The target is the C-terminal domain of a GreA/GreB-type transcription elongation factor from an unclassified Chitinophagaceae bacterium: MNTTKQPVLLTKEDHATIMYYLRNQSVLNAADRQSANALQQELKRARLMDENQLPPGMVRLGSRIKVRDKETNALMELKIVTPGQANWKEKKISVLSPLGTALIGFCAGVTVNWMMPAGEKLFLIEEVNNE

The starting design is a 77-residue minibinder: MKKKVLSKKEAMKLAKEVYKEMKEVVKENGLDESELLWKYVLLMEGFQVVYQNPGNKEIQGQAFEFIEEILEEFEKK

In silico complex, binder last:
């Protein structure tokens, strides 16, 4: 879960898409529902902006990102997508998944905490490609 | 079959054991660390479902089916 004091930064379009799924959780799998409930509280404080106002390098819907595990220095590339577009074999993760919700609205250069049953893992957001 | 229902504490313990085993395999065999990280993420998201649904046999069963699928893919490497 996101522990920063900064509000989540989202475009108005991405916020609307995310809110659709938060209101219609029956279409979500169990993992996404759990993460979605936590994200809903953060979205009450979200700062919404037009697409051209979003800082470069901010993680949003459609972002292709490189994430580095600070423990092992392993690097992975993923794409943030809607729940319906998620495909683990193609490394497309739902924006509402546990990892997706931890990354959305942060920028390149930030290290995020990812809290899972096996413990905390620190991921560096190394690159964000928003095209 | 892996259909038993786990408590939060049991789910956390098993997730830690799986992570430890994966790290040992990578260390011993020089596997692709980026694929390990991806498989780890997928497994932990599966265990999160188990962890957050204590007592729910159906939901945990579905989560374990996903977990087993990911582990089988890891073993192919």
């Amino acid at each position: 879960m996101n522990t920063t004091k900064q509000p989540v930064l989202l475009t108005k379009e991405d916020h609307a898409t995310i809110m659709y799924y938060l209101r219609n959780q029956s279409v979500l799998n169990a993992a996404d529902r759990q993460s979605a409930n936590a994200l809903q509280q953060e979205l009450k404080r979200a700062r919404l902006m037009d697409e051209n106002q979003l800082p470069p390098g901010m993680v949003r819907l459609g972002s292709r990102i490189k994430v580095r595990d600070k423990e092992t220095n392993a690097l992975m590339e993923l794409k943030i997508v809607t729940p319906g577009q998620a495909n683990w074999k193609e490394k497309k993760i739902s924006v509402l998944s546990p990892l997706g919700t931890a990354l959305i609205g942060f920028c390149a250069g930030v290290t995020v905490n990812w809290m899972m049953p096996a413990g905390e893992k620190l991921f560096l957001i190394e690159e964000v490609n928003n095209e | 079959m892996k259909k038993k229902v786990l408590s939060k504490k049991e789910a956390m313990k098993l997730a830690k054991e799986v992570y430890k085993e994966m790290k040992e395999v990578v260390k011993e065999n020089g596997l692709d660390e980026s694929e390990l990280l991806w498989k780890y993420v997928l497994l932990m998201e599966g265990f999160q479902v188990v962890y957050q649904n204590p007592g729910n046999k159906e939901i945990q069963g579905q989560a374990f089916e996903f977990i087993e699928e990911i582990l089988e893919e890891f073993e192919k490497k």

The site combines strand residues of the target, including M76, W114 and M116, with loop residues W88 and P117 and helical residues P98 and L99. The binder lays its second helix across this surface, while its first helix reaches target A118 and its third meets target W88. All structures and effects on binding here come from prediction, not laboratory measurement. Mutations always refer to the binder, and each is made on the current lead, the best design so far.

## Design 1: positions 16 and 38

After K16W and W38E, does the binder hold the target more or less avidly? Less avidly, the model suggests. Binder W38 packs against target W88, K91 and I93 and hydrogen-bonds to the W88 backbone. Glutamate keeps only K91, forming a salt bridge as binder E35 loses its own. W16 merely grazes target A118. Losing the buried ring is the likelier cost, though the mutations are not separated.

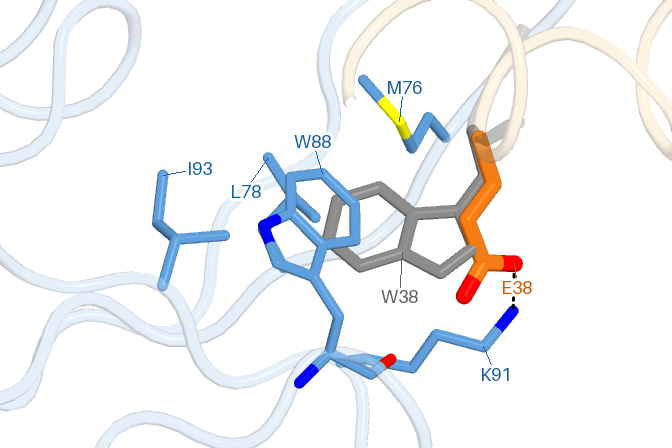
W38E near target W88, K91 and I93, with the old side chain gray, the new one orange and target residues blue. In every panel, a dashed line is a polar contact in that particular model; only those that persist from model to model count as bonds in the text.

## Design 2: positions 12, 48 and 62

Do M12K, Q48Y and Q62E make the binder bind better? Yes, predicted binding goes up. Binder Q48 touches target M116 and P117, whereas tyrosine spans Q34, P98 and M116, a surface that plausibly suits a flat ring. Positions 12 and 62 make little or no contact either way, but credit belongs to the trio. This becomes the current lead.

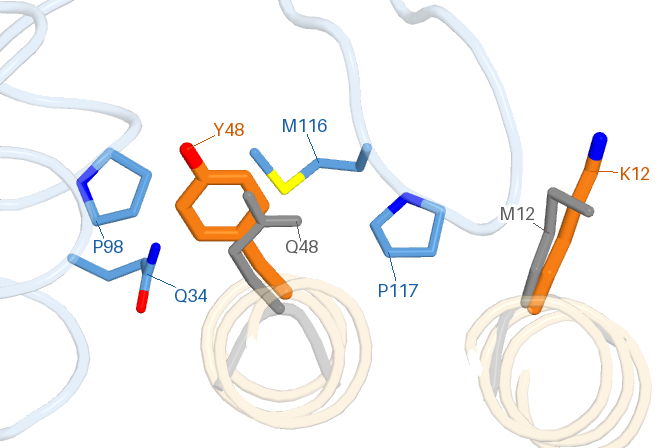
Q48Y and M12K with target Q34, P98, M116 and P117.

## Design 3: positions 34, 37 and 45

Do S34T, L37A and E45D impair binding? Yes, modelled binding is severely impaired. T34 and D45 preserve their predecessors' contacts, including hydrogen bonds to the target backbone. But where L37 nestles among target D69, A74, M76 and F123, alanine reaches only M76. An underfilled pocket is the natural suspect.

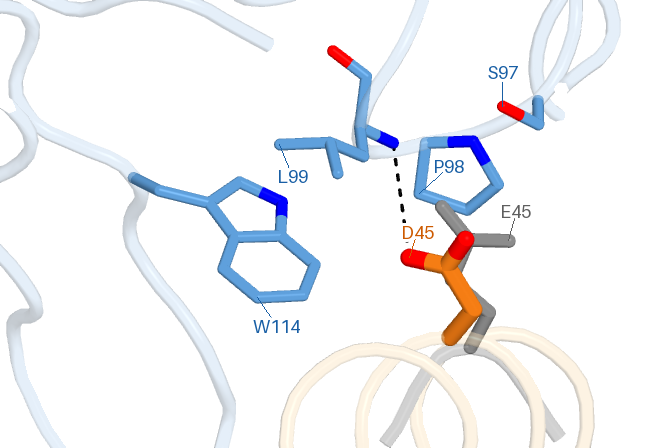
E45D beside target P98, L99 and W114.

## Design 4: positions 37, 38 and 41

Does the L37N, W38L, V41R variant outperform the current lead? No, it is predicted to underperform badly, and the model cannot place it reliably. The original residues cover a largely hydrophobic stretch, with binder V41 against target M76, L99 and W114. Burying an amide and a charge while removing a large ring probably asks too much.

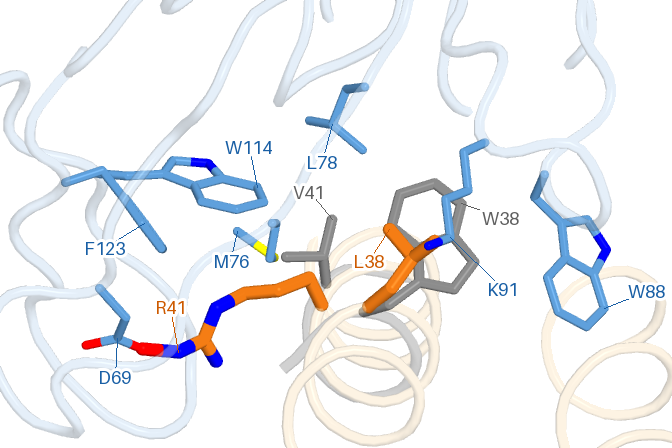
W38L and V41R amid target M76, W88, K91 and W114.

## Design 5: positions 38, 66 and 69

What is the net effect of W38F, F66M and E69Q? Essentially none on computed binding. Phenylalanine still packs against target W88, K91 and I93, trading L78 for M76, but cannot donate tryptophan's hydrogen bond. M66 and Q69 largely let go of target W88. Small gains elsewhere may compensate, and the current lead stays.

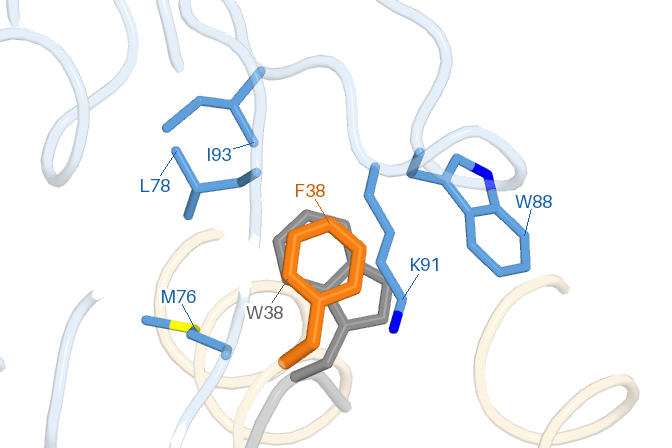
W38F among target M76, L78, W88, K91 and I93.

## Design 6: position 44

Is M44E expected to increase affinity? No, a large decrease is expected, with no dependable bound arrangement. Binder M44 lies against target W114, M116 and A118. A carboxylate there would presumably shed its water without finding a compensating partner.

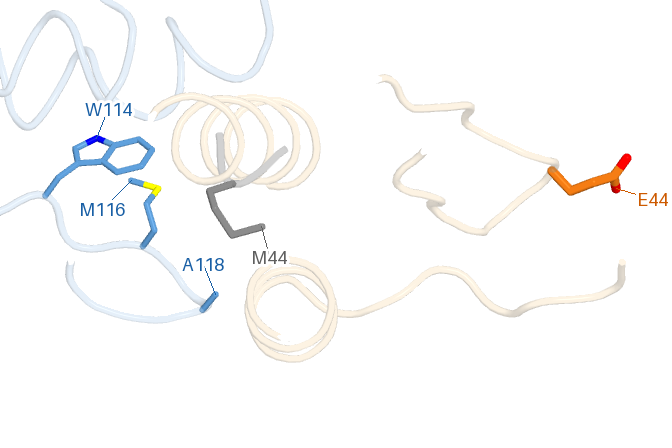
M44E, laid onto the earlier design's pose, near target W114, M116 and A118.

## Design 7: position 53

After N53F, is binding more or less avid? Apparently neither, as the prediction hardly moves. This binder loop position goes from brushing target Q34 to packing against A30 and Q34. Extra contact at the rim seems to add little, and the mutation is dropped.

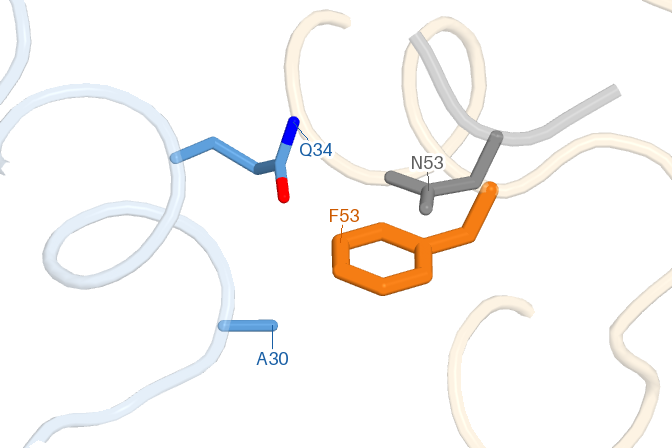
N53F beside target A30 and Q34.

## Design 8: positions 37 and 69

Do L37K and E69N improve binding? No, predicted binding is far worse, and the binder's placement becomes uncertain. Lysine might seem a partner for target D69, but the pocket around binder L37 also holds nonpolar A74, M76 and F123, which probably disfavor a charge. Replacing binder E69, which touches target W88, may contribute.

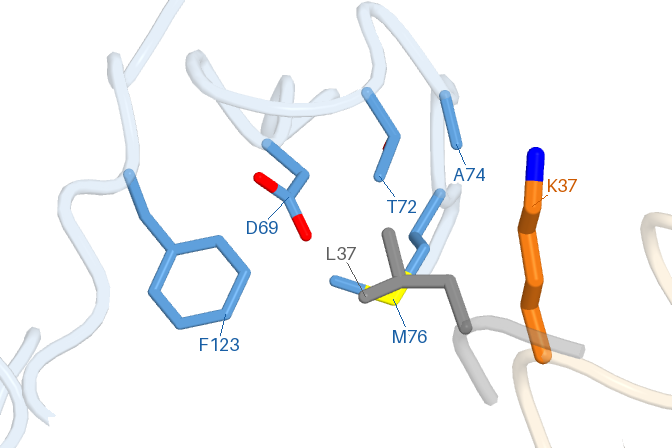
L37K near target D69, A74, M76 and F123.

## Design 9: positions 19 and 70

Do Y19H and I70K impair binding? Yes, according to the model. Position 19 only skims the target with either residue. Binder I70 packs against target W88, whereas lysine makes no lasting contact. Binder E69 also leaves that ring and binder W38 loses its hydrogen bond, suggesting a loosened grip around target W88.

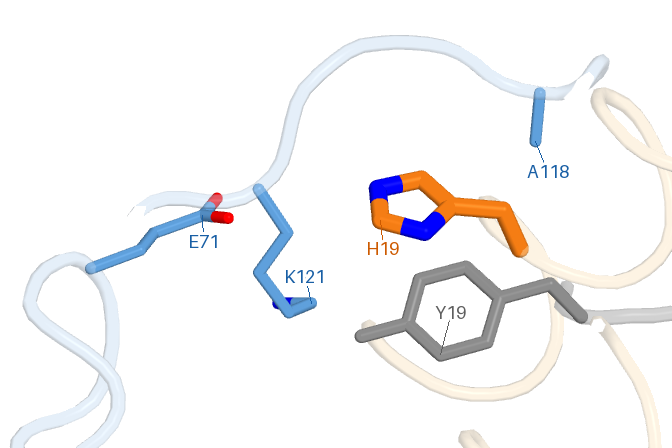
Y19H with target E71, A118 and K121.

## Design 10: positions 45 and 69

Does the E45L, E69V variant outperform the current lead? No, it falls far behind in the prediction, which finds no convincing way to seat it. Binder E45 packs against target P98 and W114 and hydrogen-bonds to the L99 backbone. Leucine's side chain cannot make that bond and may leave a polar group stranded, although V69 could share the blame.

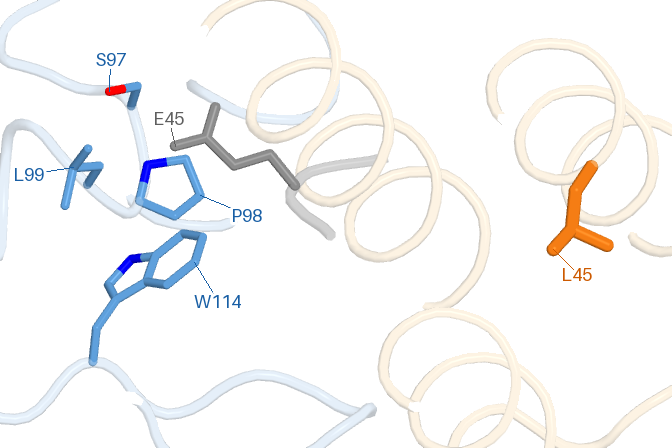
E45L, laid onto the earlier design's pose, near target P98, L99 and W114.

## Design 11: positions 33, 48 and 70

What do E33G, Y48F and I70V do to binding overall? The model shows no appreciable net effect. F48 retains tyrosine's contacts and adds target P117, suggesting that the hydroxyl is dispensable. V70 still touches target W88, and G33 gives up only a faint contact with target A74. The current lead is unchanged.

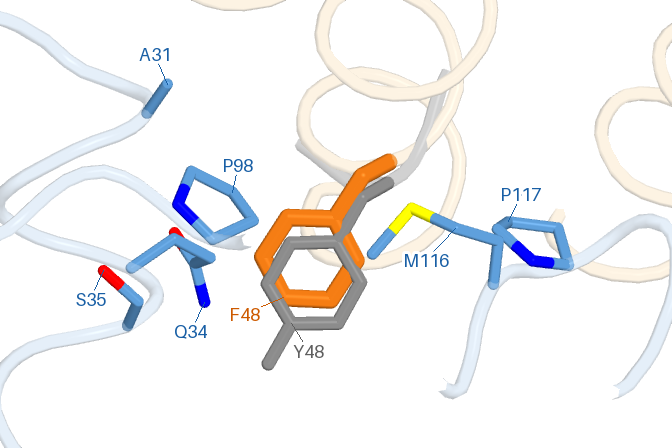
Y48F with target Q34, P98, M116 and P117.

## Design 12: position 48

Is Y48R expected to raise affinity? No, a decrease is expected. Arginine touches target P98 and P117 and hydrogen-bonds to the M115 backbone, but abandons Q34 and M116. Binder E35 also loses its salt bridge to target K91. The new bond apparently cannot replace an aromatic ring's packing.

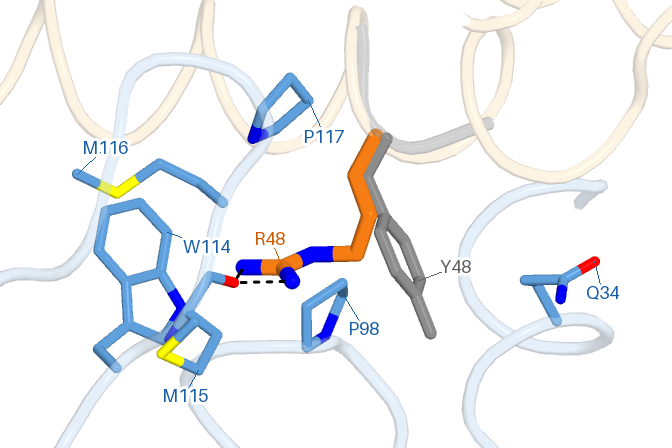
Y48R near target Q34, P98, M115, M116 and P117.

## Design 13: positions 39 and 52

After K39A and Q52K, does the binder bind more or less avidly? More avidly, the computation says. Position 39 stays clear of the target, and K52 rests against target Q34 just as glutamine does. Binder K12 and Y48 gain contact with target P117, but nothing clearly explains the improvement. Both mutations enter the current lead.

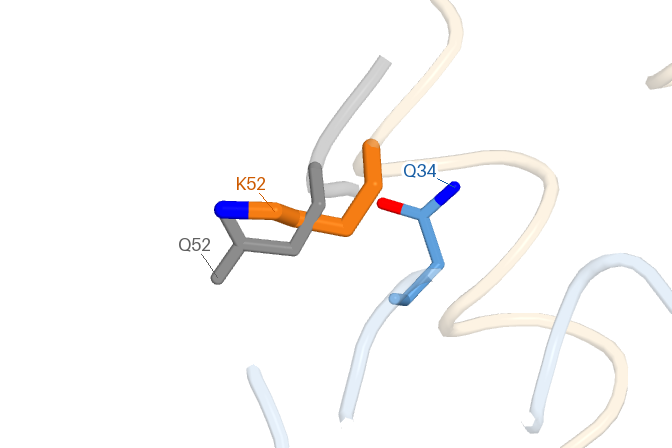
Q52K beside target Q34.

## Design 14: position 34

Does S34A make the binder bind better? Yes, modelled binding rises. Serine's hydrogen bond to the target L75 backbone gives way to light contact with A74 and L75. Meanwhile, binder Y40 gains a bond to the target E120 backbone and binder M44 regains target A118. Alanine favors helices and may let this one settle better. It joins the current lead.

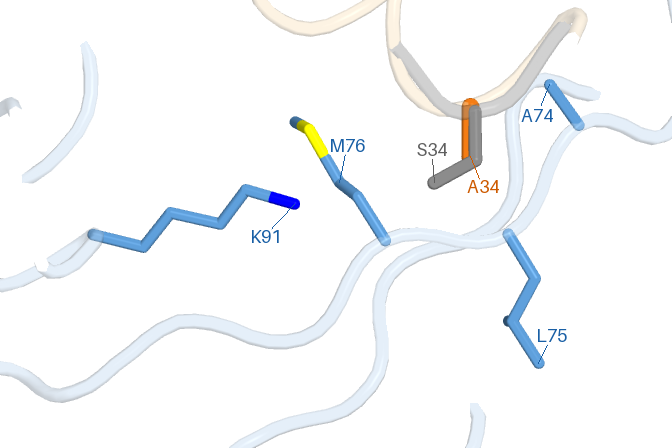
S34A with target A74, L75 and M76.

## Design 15: position 69

Does E69L impair binding? Yes, predicted binding suffers. Both side chains pack against target W88, so the greasier one gains no new partner. Farther away, binder K12 and Y48 lose target P117, and binder Y40 switches its backbone bond from target E120 to G119. The local contacts leave the loss unexplained.

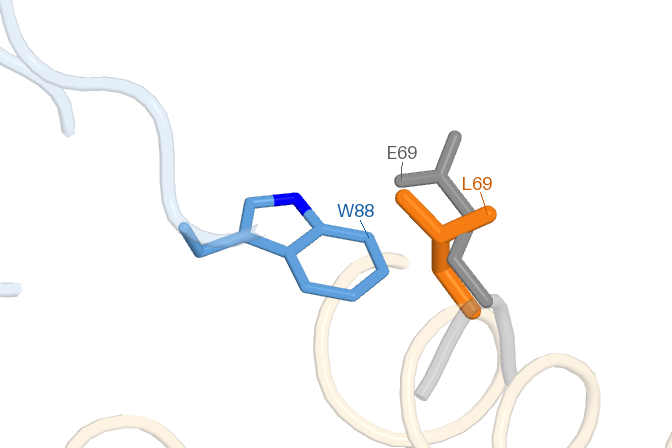
E69L beside target W88.

## Design 16: position 59

Does the I59D variant outperform the current lead? No, the two are predicted to perform alike. Isoleucine grazes target A30, while aspartate forms a salt bridge with target R33. Water competes for charges at an interface's edge, which may explain the lack of benefit. I59 stays.

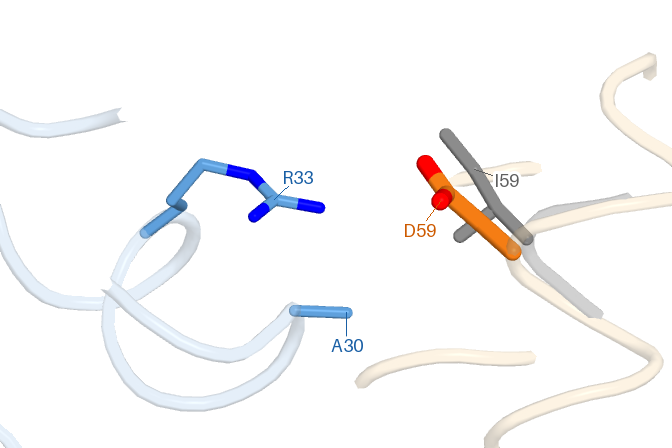
I59D near target A30 and R33.

## Design 17: position 2

What is the net effect of K2S? Practically none in the model. Neither side chain engages the target from this terminal loop. Binder Y40 loses its bond to target E120 without evident cost, and the mutation is not kept.

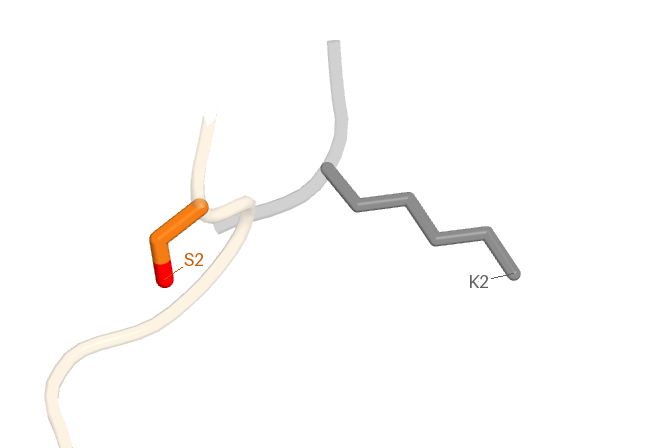
K2S, with the old binder laid onto the new pose and no target residue close enough to draw.

## Design 18: position 38

Is W38F alone expected to increase affinity? No, a decrease is expected. Phenylalanine keeps tryptophan's packing partners and adds target M76, but loses the hydrogen bond to the target W88 backbone. That bond may matter here, although the same mutation brings no net loss in design 5, with different companions and an earlier lead.

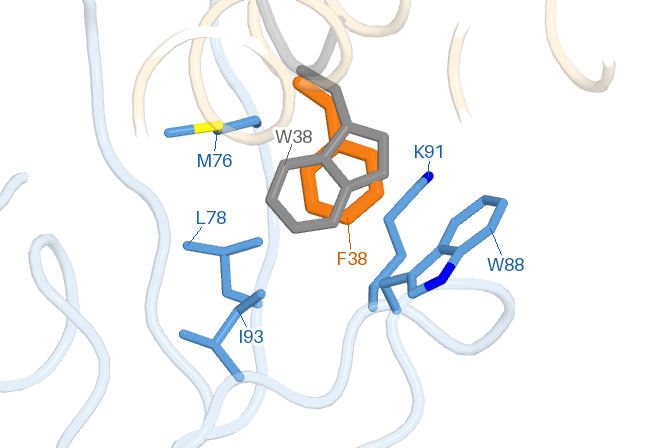
W38F with target M76, L78, W88, K91 and I93.

## What this target wants

The best design overall is design 14, carrying M12K, S34A, K39A, Q48Y, Q52K and Q62E. It is predicted to bind far better than the start, with a confidently modelled interface: MKKKVLSKKEAKKLAKEVYKEMKEVVKENGLDEAELLWAYVLLMEGFYVVYKNPGNKEIQGEAFEFIEEILEEFEKK

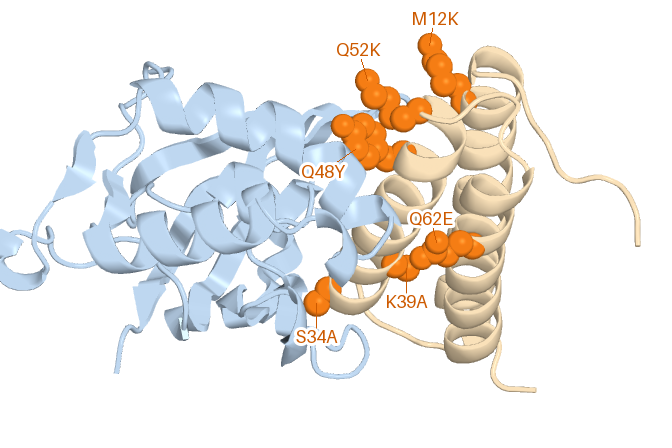
The final complex, with the target pale blue, the binder pale orange and side chains that differ from the start as orange spheres.

The predictions favor a hydrophobic face on the binder's second helix: L37 in the pocket by target M76 and F123, V41 against target L99 and W114, and M44 against target W114 and M116. Of these, only M44 is tested alone. They also favor tryptophan at 38, which both packs and bonds to target W88, an aromatic ring at 48 over target P98 and M116, and a hydrogen-bond acceptor such as E45 facing the target L99 backbone.

Around this core, the models prefer alanine to serine at binder position 34 and glutamate to leucine at 69, and seem to favor a nonpolar residue at 70. They argue against shrinking L37 or putting charges at 37, 38, 41, 44 or 48. Adding a ring or a salt bridge at the rim brings no predicted gain.